Student: How does a binder grip a mostly helical surface where greasy side chains lie among charged ones? The target is a DUF1232 domain-containing protein: MRRSGSTMRRRLVRIFDRGRETIDQEGIRSALHRAGRTIGELERKGIPDVLRKIWEDVRDMYALLRDSLAGRYSVPFRTIAAIAVTLLYLANPLDLIPDFIPGVGYIDDVFIVTLCLRFIATDLQAYRRWRSKQEGAEGS

The starting binder is a nanobody: DVQLVESGGGLVQPGGSLRLSCAASESIDDFDGLAWYRQGPGEQRELVAVILIYDIIFYADSVKGRFTISRDNAKNMVYLLMSNLRPEDTAVYYCNRYGEDPWGQGTQVTVSS

This is the structural model for those sequences.
């Protein structure tokens, strides 16, 4: 049996899939806490240009996770897990990849966010509509 | 599965230019990453350029400023425009979904005086 050599895409897909299949409630709460700190730090220090194009998506994933854990909005656990793994990776990839080598910049971060966005697409779209109604609507 | 077929390689003098093409067998609109890699004799395959969601682009330092990756979703094509070529750019160039197996045959680029 010939196994494909480890490639960056396959490695990140494996991390995303295995992470979302194994993460528990403690890991999910840790992801929310650590992501909040990391997002706050980046917004204070300046968001790297390459992350700027996906930053609204990152914030919306964070907001969905927070609203879900607070009981304000309901999504399937698979969506919660996917977001949590992605945010945990952004906050500290060493928790998911012990031999992480930071020198490639943010390629991995952009890619894993992309995987998450595609995995949760329908739920995220619904959340954005729900949130928009909460902010501006009066009877819808 | 999606096939990605490289073309456009050849023999070129130092300082010259080539445009590599990568034809996909189906739509690339939803691809999460499209990349060019290269492998010189006896070397490991290395990432040259990648284009990701929202056309976020990364280049290897060795090619920055000389190579340009682009894509044309309507034609299902990815391109690598190589300028100011050097002997060390000699390699087989591969187009790929950010390192996903299987790899195509590649297209040989040889830079020699």
């Amino acid at each position: 049996m010939r196994r494909s050599g480890s490639t960056m895409r396959r490695r990140l897909v494996r991390i995303f899939d295995r992470g979302r299949e194994t993460i528990d409630q403690e890991g999910i709460r840790s992801a929310l806490h650590r992501a909040g700190r990391t997002i706050g730090e980046l917004e204070r220090k300046g968001i790297p240009d390459v992350l700027r194009k996906i930053w609204e998506d990152v914030r919306d994933m964070y907001a969905l996770l927070r609203d879900s854990l607070a009981g304000r909005y309901s999504v399937p656990f698979r969506t919660i897990a996917a977001i949590a793994v992605t945010l945990l990776y952004l906050a500290n990839p060493l928790d998911l990849i012990p031999d992480f080598i930071p020198g490639v910049g943010y390629i991995d971060d952009v890619f894993i966010v992309t995987l998450c966005l595609r995995f949760i697409a329908t739920d995220l779209q619904a959340y954005r509509r729900w949130r928009s109604k909460q902010e501006g609507a009066e009877g819808s | 599965d999606v096939q990605l077929v490289e073309s456009g390689g050849g023999l070129v003098q130092p300082g010259g230019s080539l445009r590599l093409s990568c034809a996909a067998s189906e739509s690339i609109d939803d691809f999460d990453g499209l990349a060019w890699y290269r492998q010189g004799p006896g070397e490991q395959r290395e990432l040259v350029a990648v284009i990701l969601i929202y056309d976020i682009i990364f280049y290897a330092d060795s090619v920055k400023g000389r190579f340009t990756i682009s894509r044309d979703n309507a034609k299902n094509m990815v391109y690598l425009l190589m300028s100011n070529l050097r002997p060390e750019d000699t390699a087989v160039y591969y187009c790929n979904r950010y390192g996903e197996d299987p790899w195509g045959q590649g297209t040989q680029v040889t830079v020699s005086s």

Tutor: It has to make up for the water it strips from any charged groups it covers. All the structures and outcomes here are computed predictions, with no experiment behind them. Numbering runs sequentially along each chain, not by an antibody scheme. Each variant is built on the best design so far, the reference, and compared with it.

Student: In the binder's CDR1, Phe31 only grazes target Arg118, and Gly33 has no steady contact. Would binding be better or worse after Phe31 to Tyr and Gly33 to Pro?

Tutor: Far better, by prediction, so this becomes the reference. Tyr31 lies against target Thr114, Leu117 and Arg118, and Pro33 against Phe111. Binder Asp32 leaves target Arg9 and Phe111 to join binder Asp29 in salt bridges with Arg118, while binder Asp30 loses its backbone hydrogen bond there. Proline may stiffen the loop in a useful shape, but this variant cannot separate the two mutations.

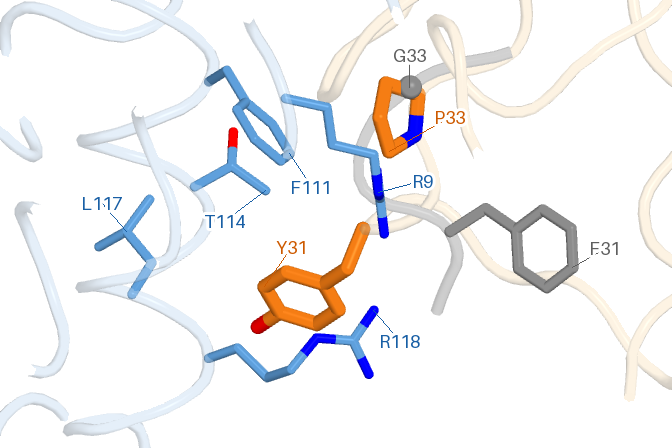
Phe31 to Tyr and Gly33 to Pro, with old side chains gray, new ones orange, and target residues including Phe111, Thr114, Leu117 and Arg118 blue. Here and below, any dashes link polar atoms that lie close in one sampled model; some don't hold up in repeat predictions, and the text doesn't count them.

Student: Tyr98 in CDR3 rests on target Arg9 and Ile107. How do you rate Tyr98 to Asn?

Tutor: Very harmful to predicted binding. Asn98 hardly reaches Arg9, and binder Asp101 loses its salt bridge to target Arg10. A small amide probably cannot cover the surface that the ring does.

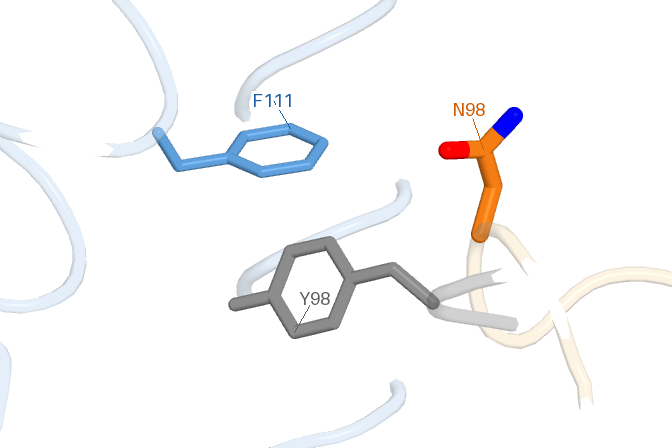
Tyr98 to Asn, shown with target Phe111.

Student: Next door, Gly99 just brushes target Ser6. Does the Gly99 to Gln variant bind less well than the reference?

Tutor: Yes, less well in the model. Gln99 reaches target Met8, but binder Phe58 loses target Val50 and Tyr106, and binder Tyr37 loses target Gly5. Making room for a side chain here may disturb packing elsewhere.

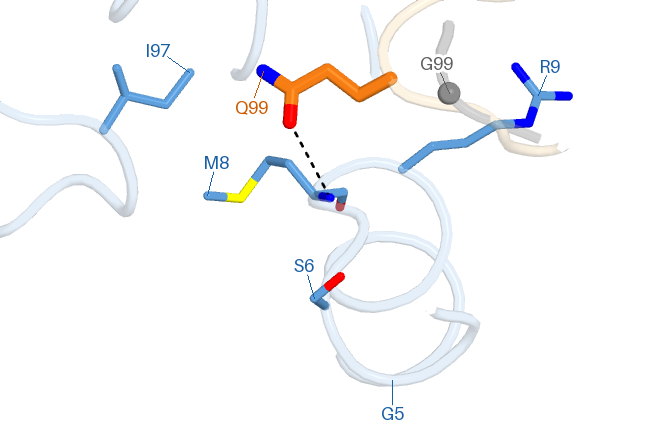
Gly99 to Gln near target Gly5, Ser6, Met8 and Arg9.

Student: Ile53 in CDR2 lightly touches target Ile54, Val110, Thr114 and Leu117. Is a variant with Ile53 to Asn, plus Tyr98 to Asn at the contact with target Arg9 and Ile107, a better binder?

Tutor: No, it is predicted to be far poorer, and it cannot be placed reliably on the target. Tyr98 to Asn is already very costly alone, so the part played by position 53 is unclear.

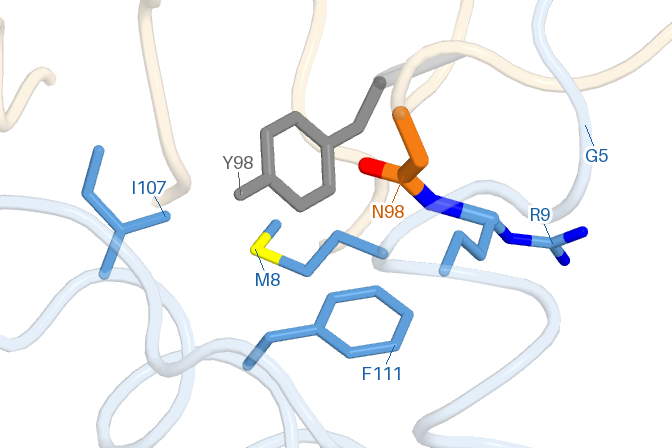
Tyr98 to Asn among target Met8, Arg9, Ile107 and Phe111.

Student: Asp101 in CDR3 forms that salt bridge with target Arg10. Better or worse after Asp101 to Gly?

Tutor: Worse, the prediction says. Gly101 makes no lasting contact, and the backbone hydrogen bond between binder Arg97 and target Arg9 also goes. The charge pair probably helps anchor the loop, and glycine may loosen it further.

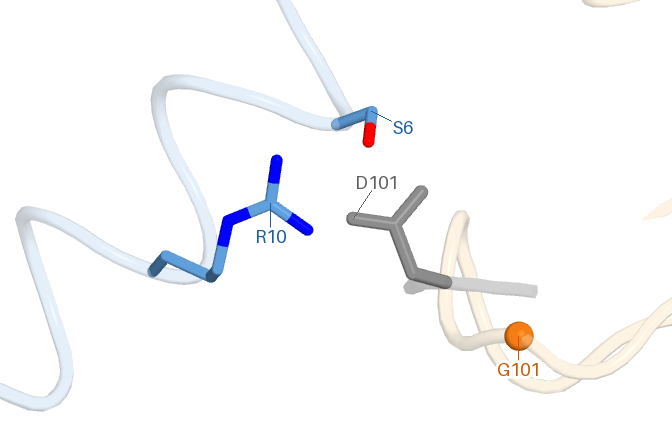
Asp101 to Gly beside target Ser6 and Arg10.

Student: Binder Asp29 pairs with target Arg118, and Phe58 in CDR2 covers target Val50, Tyr106 and Ile107. Rate Asp29 to Ser together with Phe58 to Leu.

Tutor: Harmful, as modelled. Ser29 gives up the salt bridge, and Leu58 keeps Val50 and Ile107 but misses Tyr106. Binder Arg97 again loses its hydrogen bond. The missing charge, the smaller hydrophobic side chain or both could be responsible.

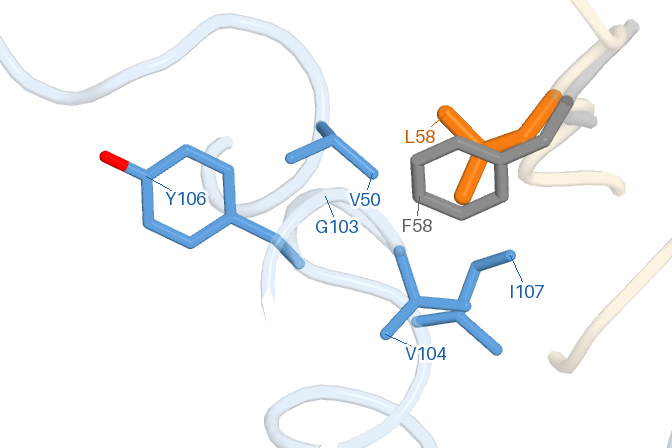
Phe58 to Leu with target Val50, Tyr106 and Ile107.

Student: Also in CDR2, Tyr54 lies against target Lys53, Ile54 and Asp57, with a hydrogen bond to Asp57 and a backbone one to Lys53. Binder Ile56 touches target Lys53 and Val110. Does a variant with Tyr54 to Asp and Ile56 to Trp bind less well?

Tutor: Yes, far less well by prediction, and no trustworthy bound arrangement emerges. Aspartate would remove the ring and put a negative charge near target Asp57, while tryptophan may be too bulky. Both ideas are inferences from the reference's structure.

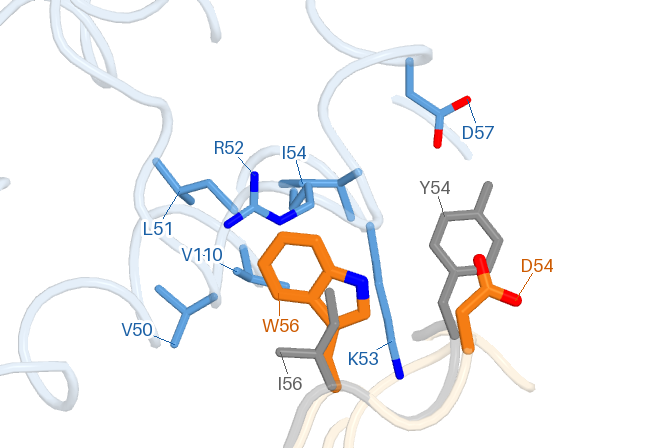
Tyr54 to Asp and Ile56 to Trp, overlaid on the reference's pose near target Lys53, Ile54, Asp57 and Val110.

Student: Back in CDR1, Tyr31 covers target Thr114, Leu117 and Arg118, and Pro33 meets target Phe111. Do Tyr31 to Trp and Pro33 to Ser make a better binder?

Tutor: No, a poorer one is expected. Ser33 still meets Phe111, but Trp31 only skims Arg118 and the binder shifts. Its Asp29 and Asp32 lose their bridges to Arg118, and Asp32 returns to target Arg9 and Phe111. That resembles the starting arrangement, perhaps because proline no longer shapes the loop, though the larger ring could also be the cause.

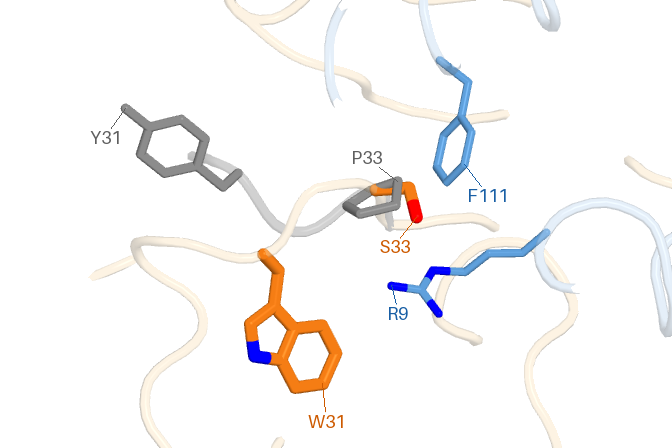
Tyr31 to Trp and Pro33 to Ser, shown with target Arg9 and Phe111.

Student: Binder Asp29 and Tyr31 both engage target Arg118, one by charge and one by packing. Would binding be better or worse after Asp29 to Gln and Tyr31 to Gln?

Tutor: Worse, according to the model. Gln29 has no stable partner, and Gln31 keeps only a faint contact with Arg118. CDR3 also loses its hydrogen bond from Arg97 and its salt bridge from Asp101. Neutral amides seem a poor substitute for a charge and a ring, although their separate costs are unknown.

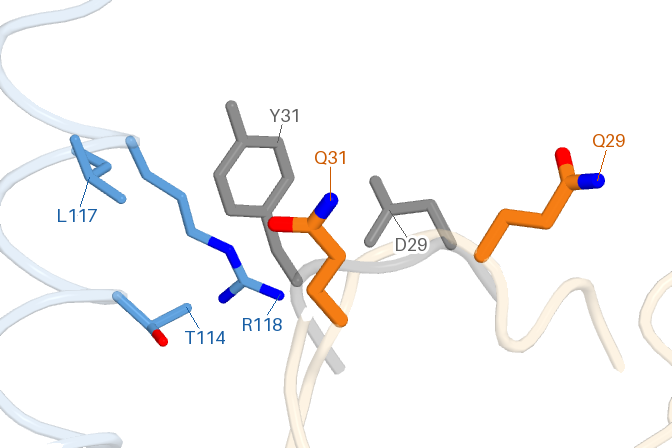
Asp29 to Gln and Tyr31 to Gln near target Thr114, Leu117 and Arg118.

Student: Binder Arg97 has a backbone hydrogen bond with target Arg9, a residue of like charge. How would you rate Arg97 to Glu?

Tutor: Harmful, going by the prediction. Glu97 makes only glancing contact with Arg9, without the hydrogen bond or any new salt bridge. Opposite charges need suitable geometry to pair, and the contacts do not explain why the backbone bond goes.

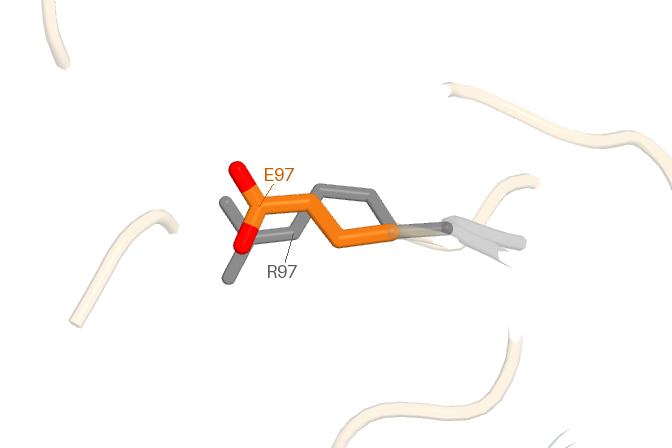
Arg97 to Glu, with no target residue near enough to be drawn.

Student: Returning to the binder's ring on target Arg9 and Ile107, does the Tyr98 to Arg variant bind less well?

Tutor: Yes, predicted binding is far weaker, with no dependable pose. Repulsion from Arg9 may contribute, but neutral asparagine also fares very badly here, so loss of the ring is the simpler shared explanation.

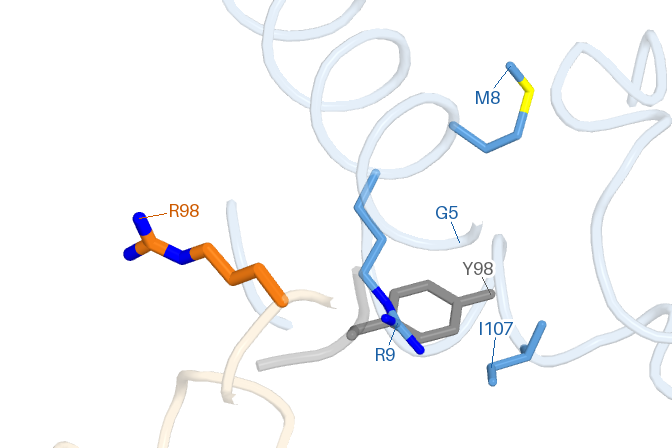
Tyr98 to Arg near target Gly5, Met8, Arg9 and Ile107.

Student: Leu52 in CDR2 sits against target Val110. Is the Leu52 to Lys version a better binder than the reference?

Tutor: No, it is computed to be much poorer, and its placement is uncertain. Lysine would probably bury a charge against a hydrophobic patch, losing its water with little in return.

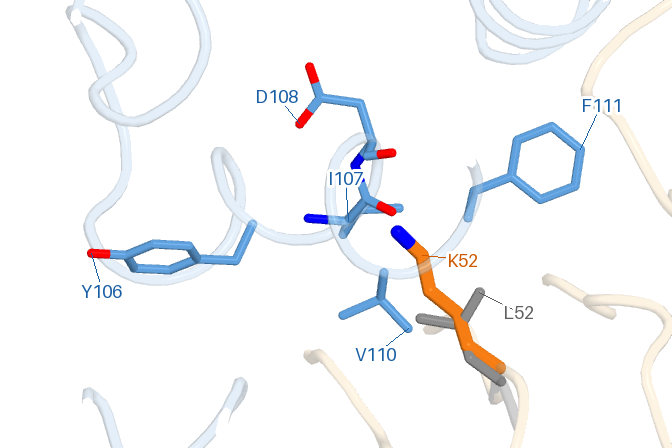
Leu52 to Lys, overlaid on the reference's pose near target Ile107, Asp108, Val110 and Phe111.

Student: Binder Tyr31 rests on target Thr114, Leu117 and Arg118, while binder Gly99 grazes target Ser6. Better or worse after Tyr31 to Phe and Gly99 to Ala?

Tutor: Worse, it appears from the model. Phe31 keeps the same partners, and Ala99 lightly touches target Gly5 and Arg9. These contacts offer no clear cause, and either mutation could contribute.

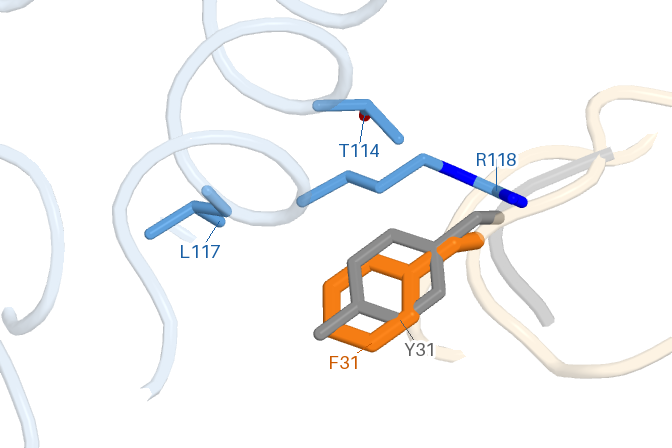
Tyr31 to Phe beside target Thr114, Leu117 and Arg118.

Student: Rate Tyr31 to Asp, at that same contact with target Thr114, Leu117 and Arg118.

Tutor: Very harmful, by prediction. Asp31 touches Thr114 and forms a salt bridge with Arg118, but it loses Leu117. Binder Asp29 loses its own bridge to Arg118, and binder Phe58 parts from target Val50 and Tyr106. The variant seems merely to trade one charge pair for another while sacrificing the ring.

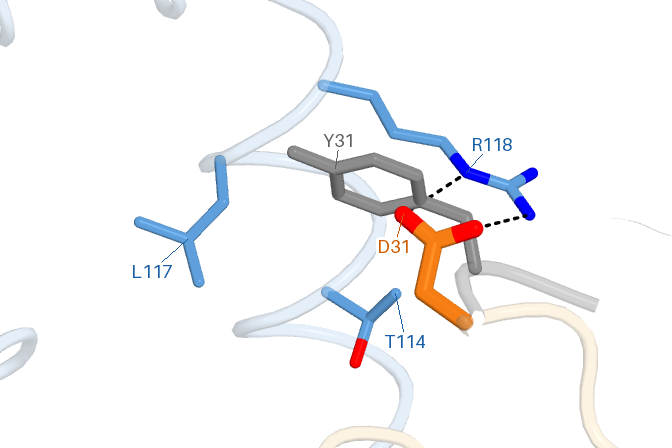
Tyr31 to Asp with target Thr114, Leu117 and Arg118.

Student: And with Tyr31 to Phe alone, facing those same target residues, does the variant bind less well?

Tutor: Yes, it is expected to bind less well. Phe31 still covers them all, so the hydroxyl appears to matter, though the contacts do not show why. This variant also differs from the starting design only by Pro33. Since the original Phe31 scarcely reaches the target, proline probably helps position the ring.

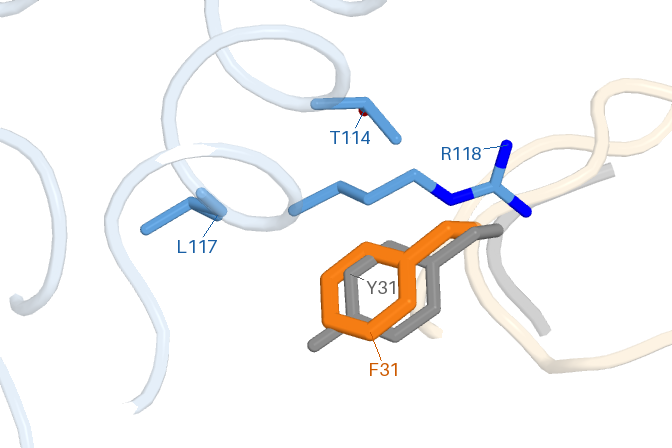
Tyr31 to Phe, shown with target Thr114, Leu117 and Arg118.

Student: Binder Leu52 has target Val110 as its packing partner. Does Leu52 to Phe give a better binder?

Tutor: Yes, it is the better binder in the prediction, and it becomes the reference. Phe52 spans target Ile107, Val110 and Phe111. Binder Phe58 also gains Val110, and framework Gln44 meets target Met1. A larger nonpolar side chain probably fills this hydrophobic patch more fully, which also fits the result with lysine.

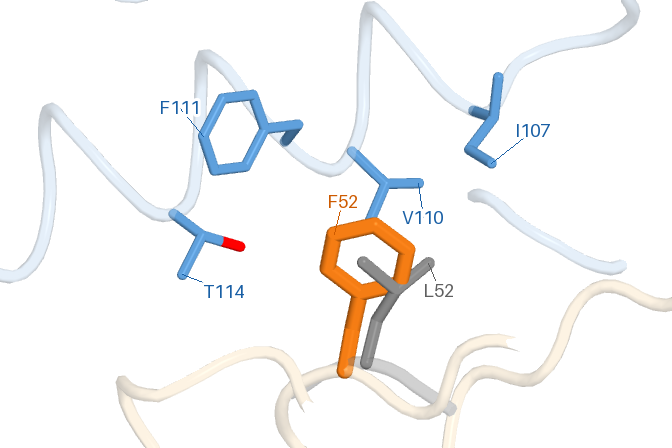
Leu52 to Phe among target Ile107, Val110, Phe111 and Thr114.

Student: Which design comes out best overall?

Tutor: The one carrying Phe31 to Tyr, Gly33 to Pro and Leu52 to Phe. It has a confidently modelled interface and is predicted to bind far better than the starting nanobody: DVQLVESGGGLVQPGGSLRLSCAASESIDDYDPLAWYRQGPGEQRELVAVIFIYDIIFYADSVKGRFTISRDNAKNMVYLLMSNLRPEDTAVYYCNRYGEDPWGQGTQVTVSS

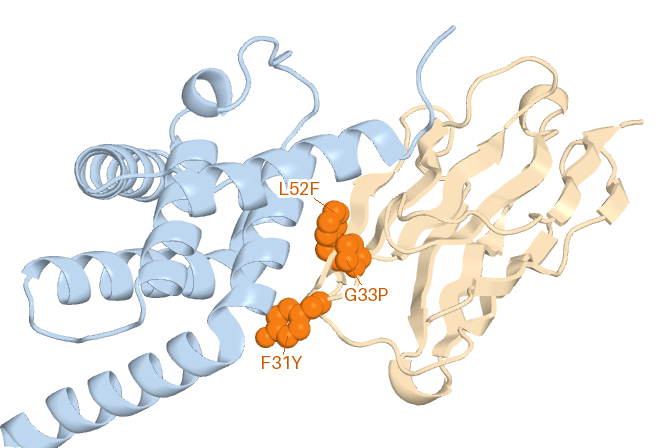
The whole final complex, with the target pale blue, the binder pale orange and the side chains that differ from the start as orange spheres.

Student: So what does this target want from a binder?

Tutor: The predictions favor rings over the hydrophobic patch formed by target Ile107, Val110 and Phe111, supplied by binder Phe52, Phe58, Tyr98 and Pro33. At binder position 31 they prefer tyrosine, even over phenylalanine, against target Leu117 and Arg118. Binder Tyr54 and Ile56 cover the area around target Lys53, with the tyrosine hydrogen-bonding to target Asp57, although their individual importance is unresolved.

Around that core, the predictions favor acidic side chains that can reach the target's arginines: binder Asp29 and Asp32 for Arg118, Glu100 for Arg9, and Asp101 for Arg10. They also favor keeping Gly99 and Arg97 in CDR3. They argue against putting lysine at binder position 52, replacing the rings at 31 or 98 with nonaromatic polar or charged side chains, and adding an acid simply because a target arginine is nearby.